Q: The target is a primase C-terminal domain-containing protein from Enterobacteriaceae.

Target sequence: KKEVRKSIVAEGRNTALFDNLRFYAYSIIFKYQKNDDFCGFMSALEEEAENINDSFEDQLSFKEINHTIRSISSWVWGTFDSDTFSEIQSNRAKK

Starting nanobody sequence: EVQLVESGGGLVQAGGSLRLSCVASGIDVGKRTMAWYRQPPGNERDWVATIRIISTDYADSVKGRFTVSRDNAKNTLYLQMNSLEPEDTATYYCWDRRKDIWGQGTLVTVSS

Modelled complex:
Amino acid sequence: KKEVRKSIVAEGRNTALFDNLRFYAYSIIFKYQKNDDFCGFMSALEEEAENINDSFEDQLSFKEINHTIRSISSWVWGTFDSDTFSEIQSNRAKK
Amino acid sequence: EVQLVESGGGLVQAGGSLRLSCVASGIDVGKRTMAWYRQPPGNERDWVATIRIISTDYADSVKGRFTVSRDNAKNTLYLQMNSLEPEDTATYYCWDRRKDIWGQGTLVTVSS
Repeated sequence: KKEVRKSIVAEGRNTALFDNLRFYAYSIIFKYQKNDDFCGFMSALEEEAENINDSFEDQLSFKEINHTIRSISSWVWGTFDSDTFSEIQSNRAKK
Repeated sequence: EVQLVESGGGLVQAGGSLRLSCVASGIDVGKRTMAWYRQPPGNERDWVATIRIISTDYADSVKGRFTVSRDNAKNTLYLQMNSLEPEDTATYYCWDRRKDIWGQGTLVTVSS
């Protein structure tokens, strides 16, 4: 079982969704960017978000999750590439 | 207990439109990936459309003619069917992915 599910129990559902989905997006972004496949990236995030939500005792509504998926996907797709990944992570930590 | 109840089927002439409803109880349609399937007479059940968190996907045979939507306040999934063809004749079922539960189906007959 993923370490991620233990974190979900310890935090609020929206925060847990955001953090887990964000890190998942980081782990897969370059696979999809190399083929310019934003639709595939979105589908992968959508599937993982449903998996995360399924682990909650009381699920979030899909409308609530939709915002998070769109926010993460747009930001990650628009700002990530292999050359700047470390710089982007450092800048986010400063905020 | 989880139940899905389809309605809105009937006889319609080719080129016509119908809206099917799937009323859910025991689950919240706003929290579920759900789908429509259809079973033409004497044939296997075919996938029609799936509605997920963001995306909605359609079989090639219905793209541009059918639209899936939900009304969370009524806990209902809809299938709007336009430009109907005789090949659309089937019993239509709604399906909940997580529980793997089907409704009883509603018959749509499209005449020439």

A: All structures and binding outcomes here come from computation, not from measurement.

Q: Numbering each chain sequentially, what does R98S do in the nanobody's CDR3?

A: The design is less likely to bind, by the model. It trades a long, positive side chain for a small polar one, but neither version is placed reliably on the target, so no contact explains the difference. The starting sequence remains the template.

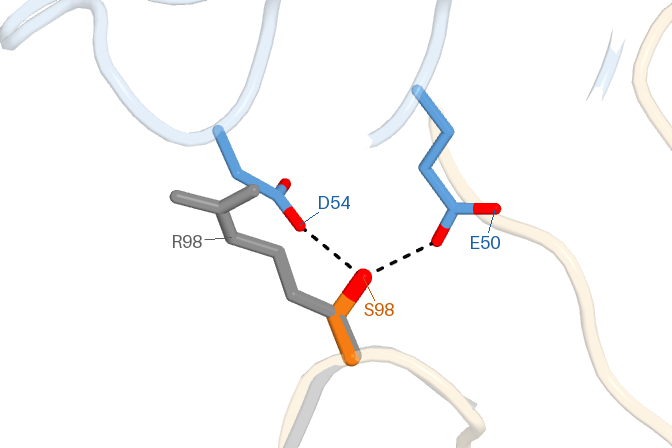
R98S near target E50 and D54, with the old binder laid onto the new pose, the old side chain in gray, the new in orange and target residues in blue. Only one of the repeated predictions is pictured each time, with dashes for its possible hydrogen bonds; some don't hold up in repeat predictions, and the text doesn't count them.

Q: What about I54K in CDR2?

A: This is predicted to weaken binding. A branched hydrocarbon gives way to a flexible, charged side chain, though with both poses uncertain the cause stays open.

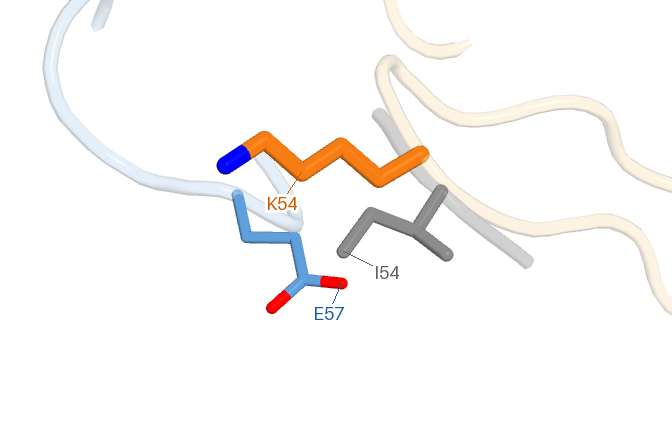
I54K near target E57, with the old binder laid onto the new pose.

Q: And I54H?

A: The modelled interaction gets weaker. Histidine offers a polar ring, but again there are no dependable contacts to compare. The template keeps I54.

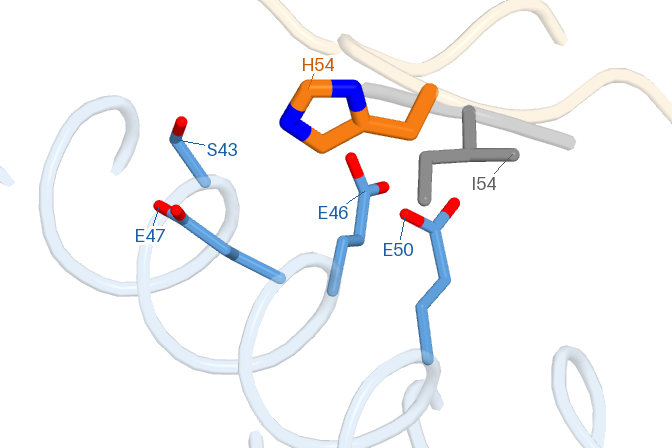
I54H with target S43, E46, E47 and E50, the old binder laid onto the new pose.

Q: How does S55V, next door in CDR2, fare?

A: It is predicted to be damaging. Valine replaces a hydroxyl with a small, branched nonpolar group. The nanobody's position is unresolved either way, so this says little about the surroundings of residue 55.

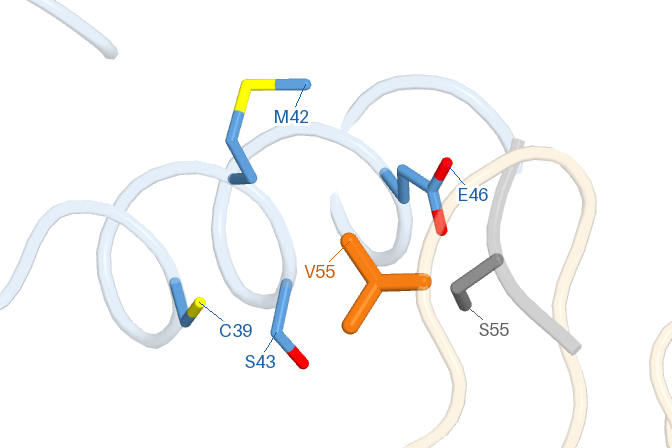
S55V with target C39, M42, S43 and E46.

Q: What happens with R52K, also in CDR2?

A: The design is more likely to bind, by the model, and becomes the template. A credible pose appears, with K52 resting against target E46. Both side chains are positive, so lysine's slimmer tip may simply fit better here, though arginine has no reliable contacts for comparison.

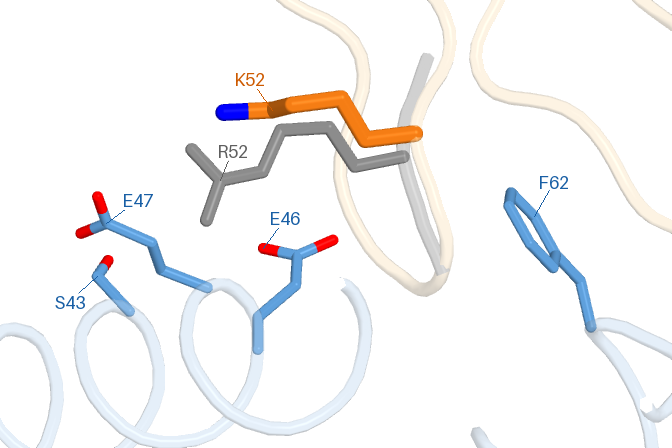
R52K with target S43, E46, E47 and F62.

Q: What does R97D do in CDR3?

A: It is predicted to destabilize the complex. In the template, R97 lies against target E50 and forms salt bridges with E50 and D54. Aspartate would put a negative charge beside those acids, probably turning attraction into repulsion, and the pose becomes uncertain.

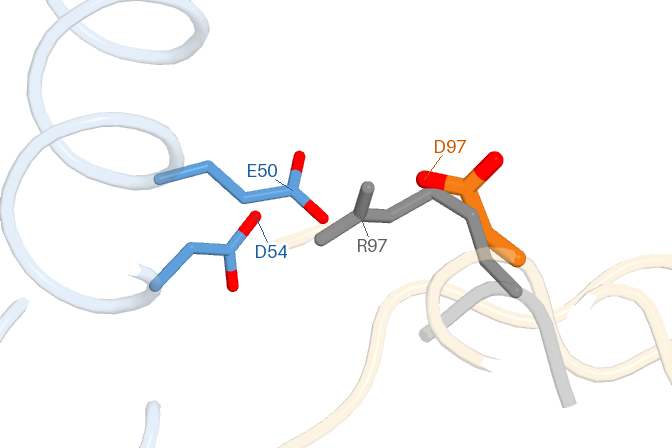
R97D with target E50 and D54.

Q: How does I54L compare with the template?

A: The modelled interaction gets much weaker, with no dependable pose. I54 sits against target E46, N66 and I69, and its backbone hydrogen-bonds to E46. Leucine is equally large and nonpolar but branches farther from the backbone, which suggests that shape matters here.

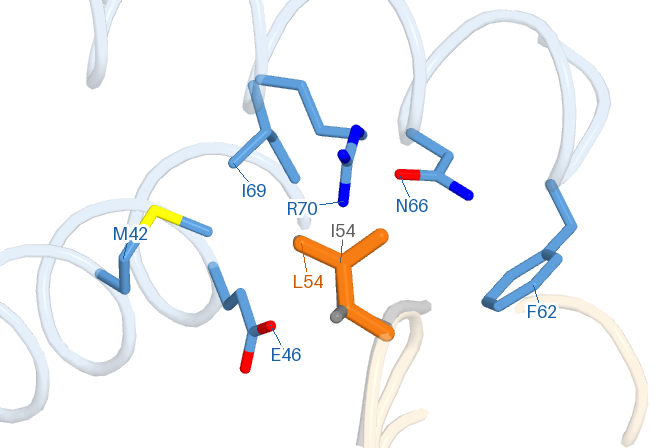
I54L with target M42, E46, F62, N66, I69 and R70.

Q: And an aromatic ring there, I54F?

A: That is predicted to be highly damaging. The model can no longer place the nanobody, and the broad ring may not fit where isoleucine meets target N66 and I69. Lysine, histidine, leucine and phenylalanine all lack isoleucine's branch next to the backbone, a possible common thread.

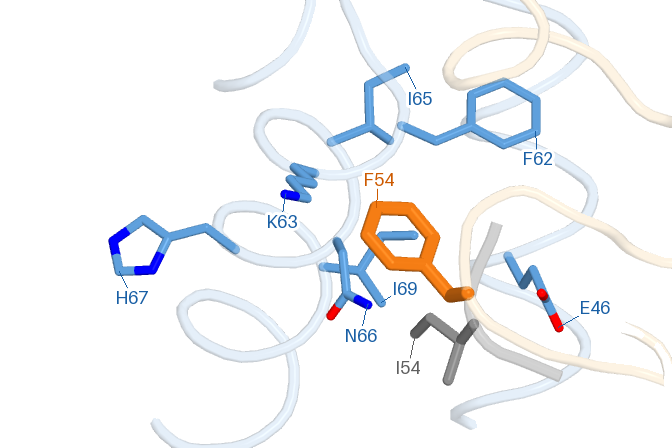
I54F laid onto the earlier design's pose, with target E46, F62, I65, N66 and I69.

Q: What comes of K31Q in CDR1?

A: It is predicted to strengthen binding and joins R52K in the template. K31 has a salt bridge to target D58, a hydrogen bond to the Q59 backbone, and contact with Q59, L60 and S61. The neutral Q31 instead lies along S61 and F62, hydrogen-bonding to the F62 backbone.

Elsewhere, binder K52 gains a hydrogen bond to target S43 and a salt bridge to E47, and binder I54 reaches R70. Binder G30 and R98 lose hydrogen bonds to the backbones of F62 and D54, respectively, and I53 stops resting on E46. The benefit may come from this wider resettling.

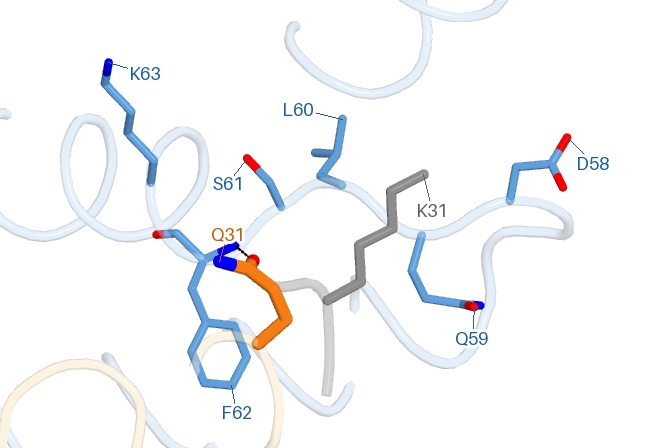
K31Q with target D58, Q59, L60, S61, F62 and K63.

Q: What about Q31F?

A: The design is far less likely to bind, by the model, and its pose is unresolved. Phenylalanine's side chain cannot replace glutamine's hydrogen bond to the target F62 backbone. Lysine and glutamine both donate such a bond to the target's main chain, so this position seems to need a polar tip.

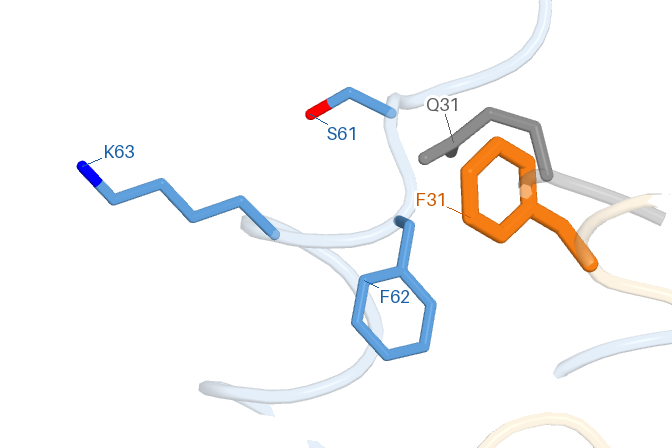
Q31F with target S61, F62 and K63.

Q: Back in CDR3, what does R98Y do?

A: It is predicted to weaken binding sharply. R98 forms a salt bridge with target D54 and leans on Q59, whereas the tyrosine design has no trustworthy placement. Tyrosine, like serine earlier, lacks the positive charge that probably makes arginine useful here.

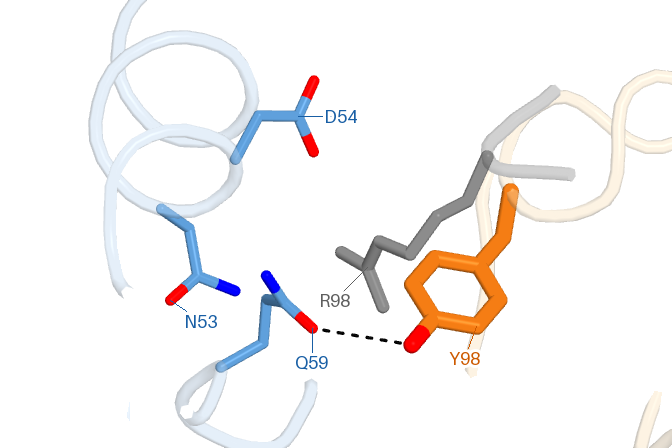
R98Y with target N53, D54 and Q59.

Q: How does I53Y in CDR2 turn out?

A: The modelled interaction becomes far weaker, and the pose is lost. I53 nestles among target E50, F62, I65, N66 and I69, with its backbone hydrogen-bonded to E46. This largely nonpolar patch suits a compact hydrocarbon, and tyrosine is probably too bulky.

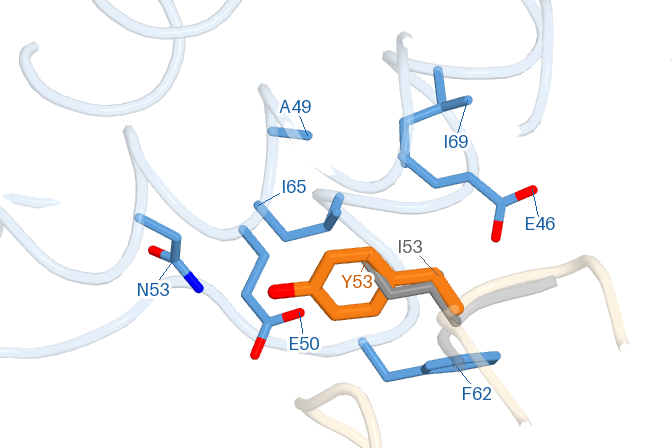
I53Y with target E46, E50, F62, I65 and I69.

Q: And K52Y?

A: It is predicted to destabilize the complex greatly, leaving no reliable pose. K52 lies against target E46, hydrogen-bonds to S43 and pairs with E47. Tyrosine gives up the charge and adds a rigid ring. Since arginine also trails lysine, both charge and slimness may count.

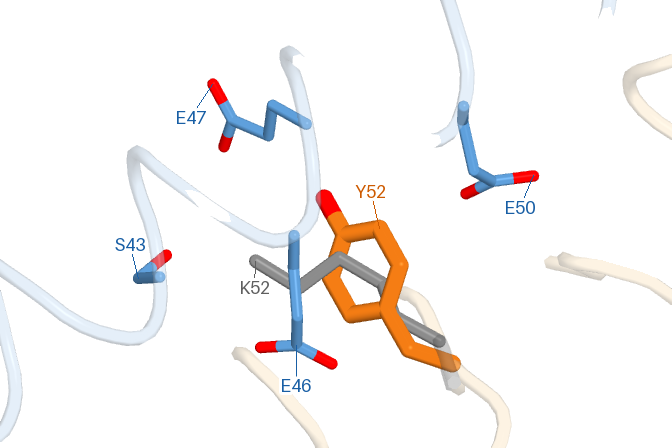
K52Y laid onto the earlier design's pose, with target S43, E46, E47 and E50.

Q: What does I53E do?

A: The model makes binding much less likely and finds no convincing placement. Glutamate would bring a charge against nonpolar target F62, I65 and I69, close to acidic E46 and E50. Poor burial and repulsion could both contribute.

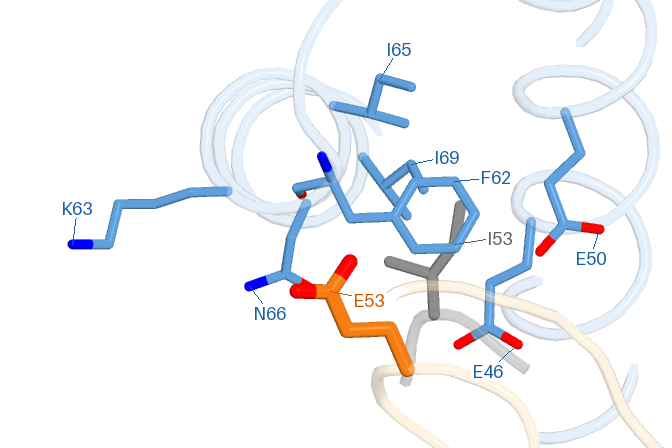
I53E with target E46, E50, F62, I65, N66 and I69.

Q: What about I53M?

A: This is also predicted to be very damaging, with an uncertain pose. Methionine stays nonpolar but is longer, unbranched and more flexible. Together with tyrosine and glutamate, it suggests that the patch around target F62, I65 and I69 selects for isoleucine's shape as well as its chemistry.

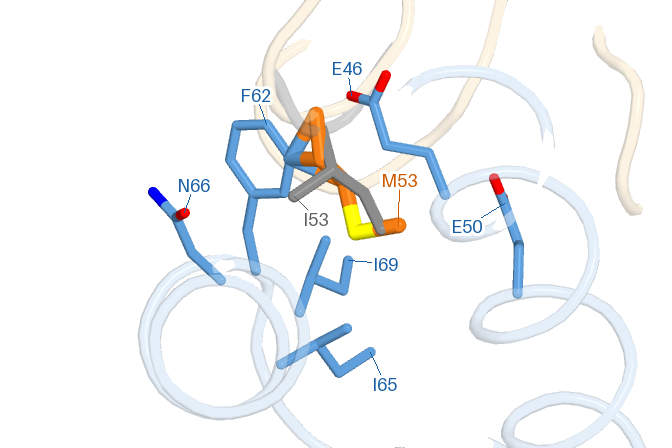
I53M with target E46, E50, F62, I65, N66 and I69.

Q: In CDR1, what is the effect of G30R?

A: Predicted binding weakens greatly, and the nanobody has no settled position. G30 only grazes target F62, so its contacts do not explain this. Glycine may permit a loop conformation that arginine disfavors, or there may be little room for a side chain.

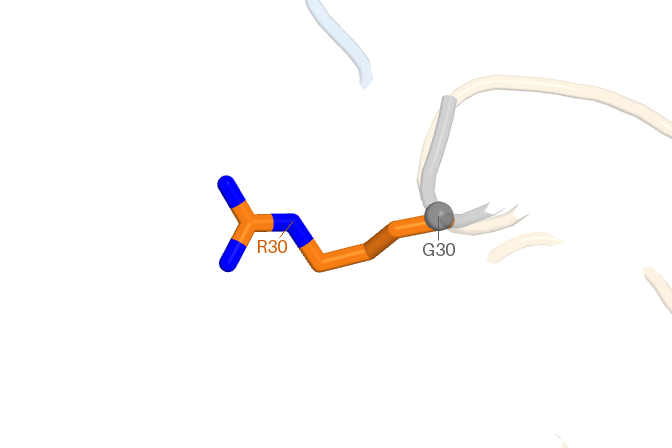
G30R laid onto the earlier design's pose, with no target residue close enough to be drawn.

Q: And S55F in CDR2?

A: It is predicted to strengthen binding greatly and is carried forward. S55 hydrogen-bonds to target E46 through both its side chain and backbone. F55 keeps the backbone bond and spreads its ring over M42, S43 and E46. Binder I53 regains contact with E46, while Q31 no longer rests on F62 and K52 loses its bonds to S43 and E47.

The added buried surface plausibly outweighs those losses. Valine may be too short to do the same, although S55V is made in the starting sequence, so the comparison is imperfect.

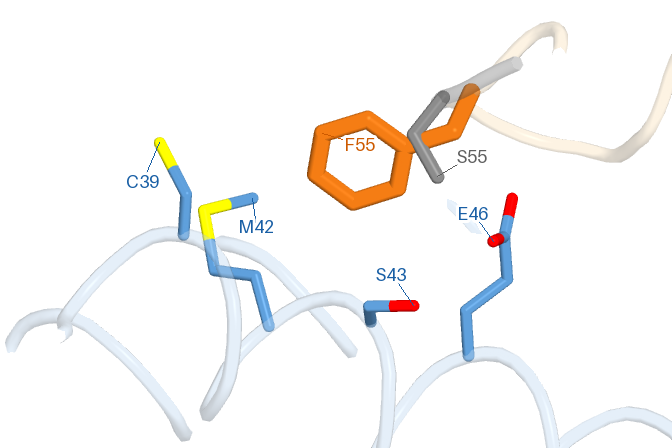
S55F with target C39, M42, S43 and E46.

Q: Which design is best overall?

A: K31Q/R52K/S55F. By the model, it is far more likely to bind than the starting nanobody, and its interface is predicted with confidence.

Final sequence: EVQLVESGGGLVQAGGSLRLSCVASGIDVGQRTMAWYRQPPGNERDWVATIKIIFTDYADSVKGRFTVSRDNAKNTLYLQMNSLEPEDTATYYCWDRRKDIWGQGTLVTVSS

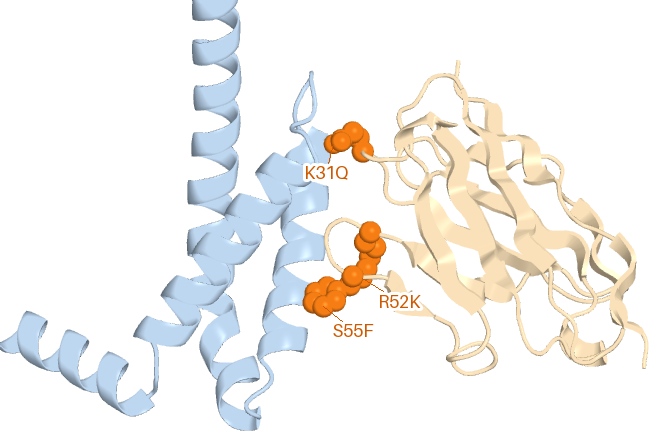
The whole final complex, with the target in pale blue, the binder in pale orange and the K31Q/R52K/S55F side chains as orange spheres.

Q: What does this target want from a binder?

A: The predictions favor a closely fitting CDR2 against a mostly helical surface. Binder I53, I54 and F55 all hydrogen-bond to target E46 through their backbones. Their side chains supply nonpolar contact: I53 around F62, I65 and I69, I54 against N66, I69 and R70, and F55 over M42, S43 and E46. Isoleucine is preferred at 53 and 54, and an aromatic ring at 55.

Around that core, the model favors positive charges facing the target's acids. In the final design, binder K52 pairs with E46, R97 with E50 and D54, and R98 with D54. Hydrogen bonds complete the interface, from binder Q31 to the F62 backbone, R97 to N51, and T33, which no design varies, to E50.

The predictions argue against acids at binder positions 53 and 97, removing the charge at 98, arginine at 30 or 52, and aromatic rings at 31, 52, 53, 54 or 98. Even conservative replacements of the two isoleucines are expected to cost a great deal.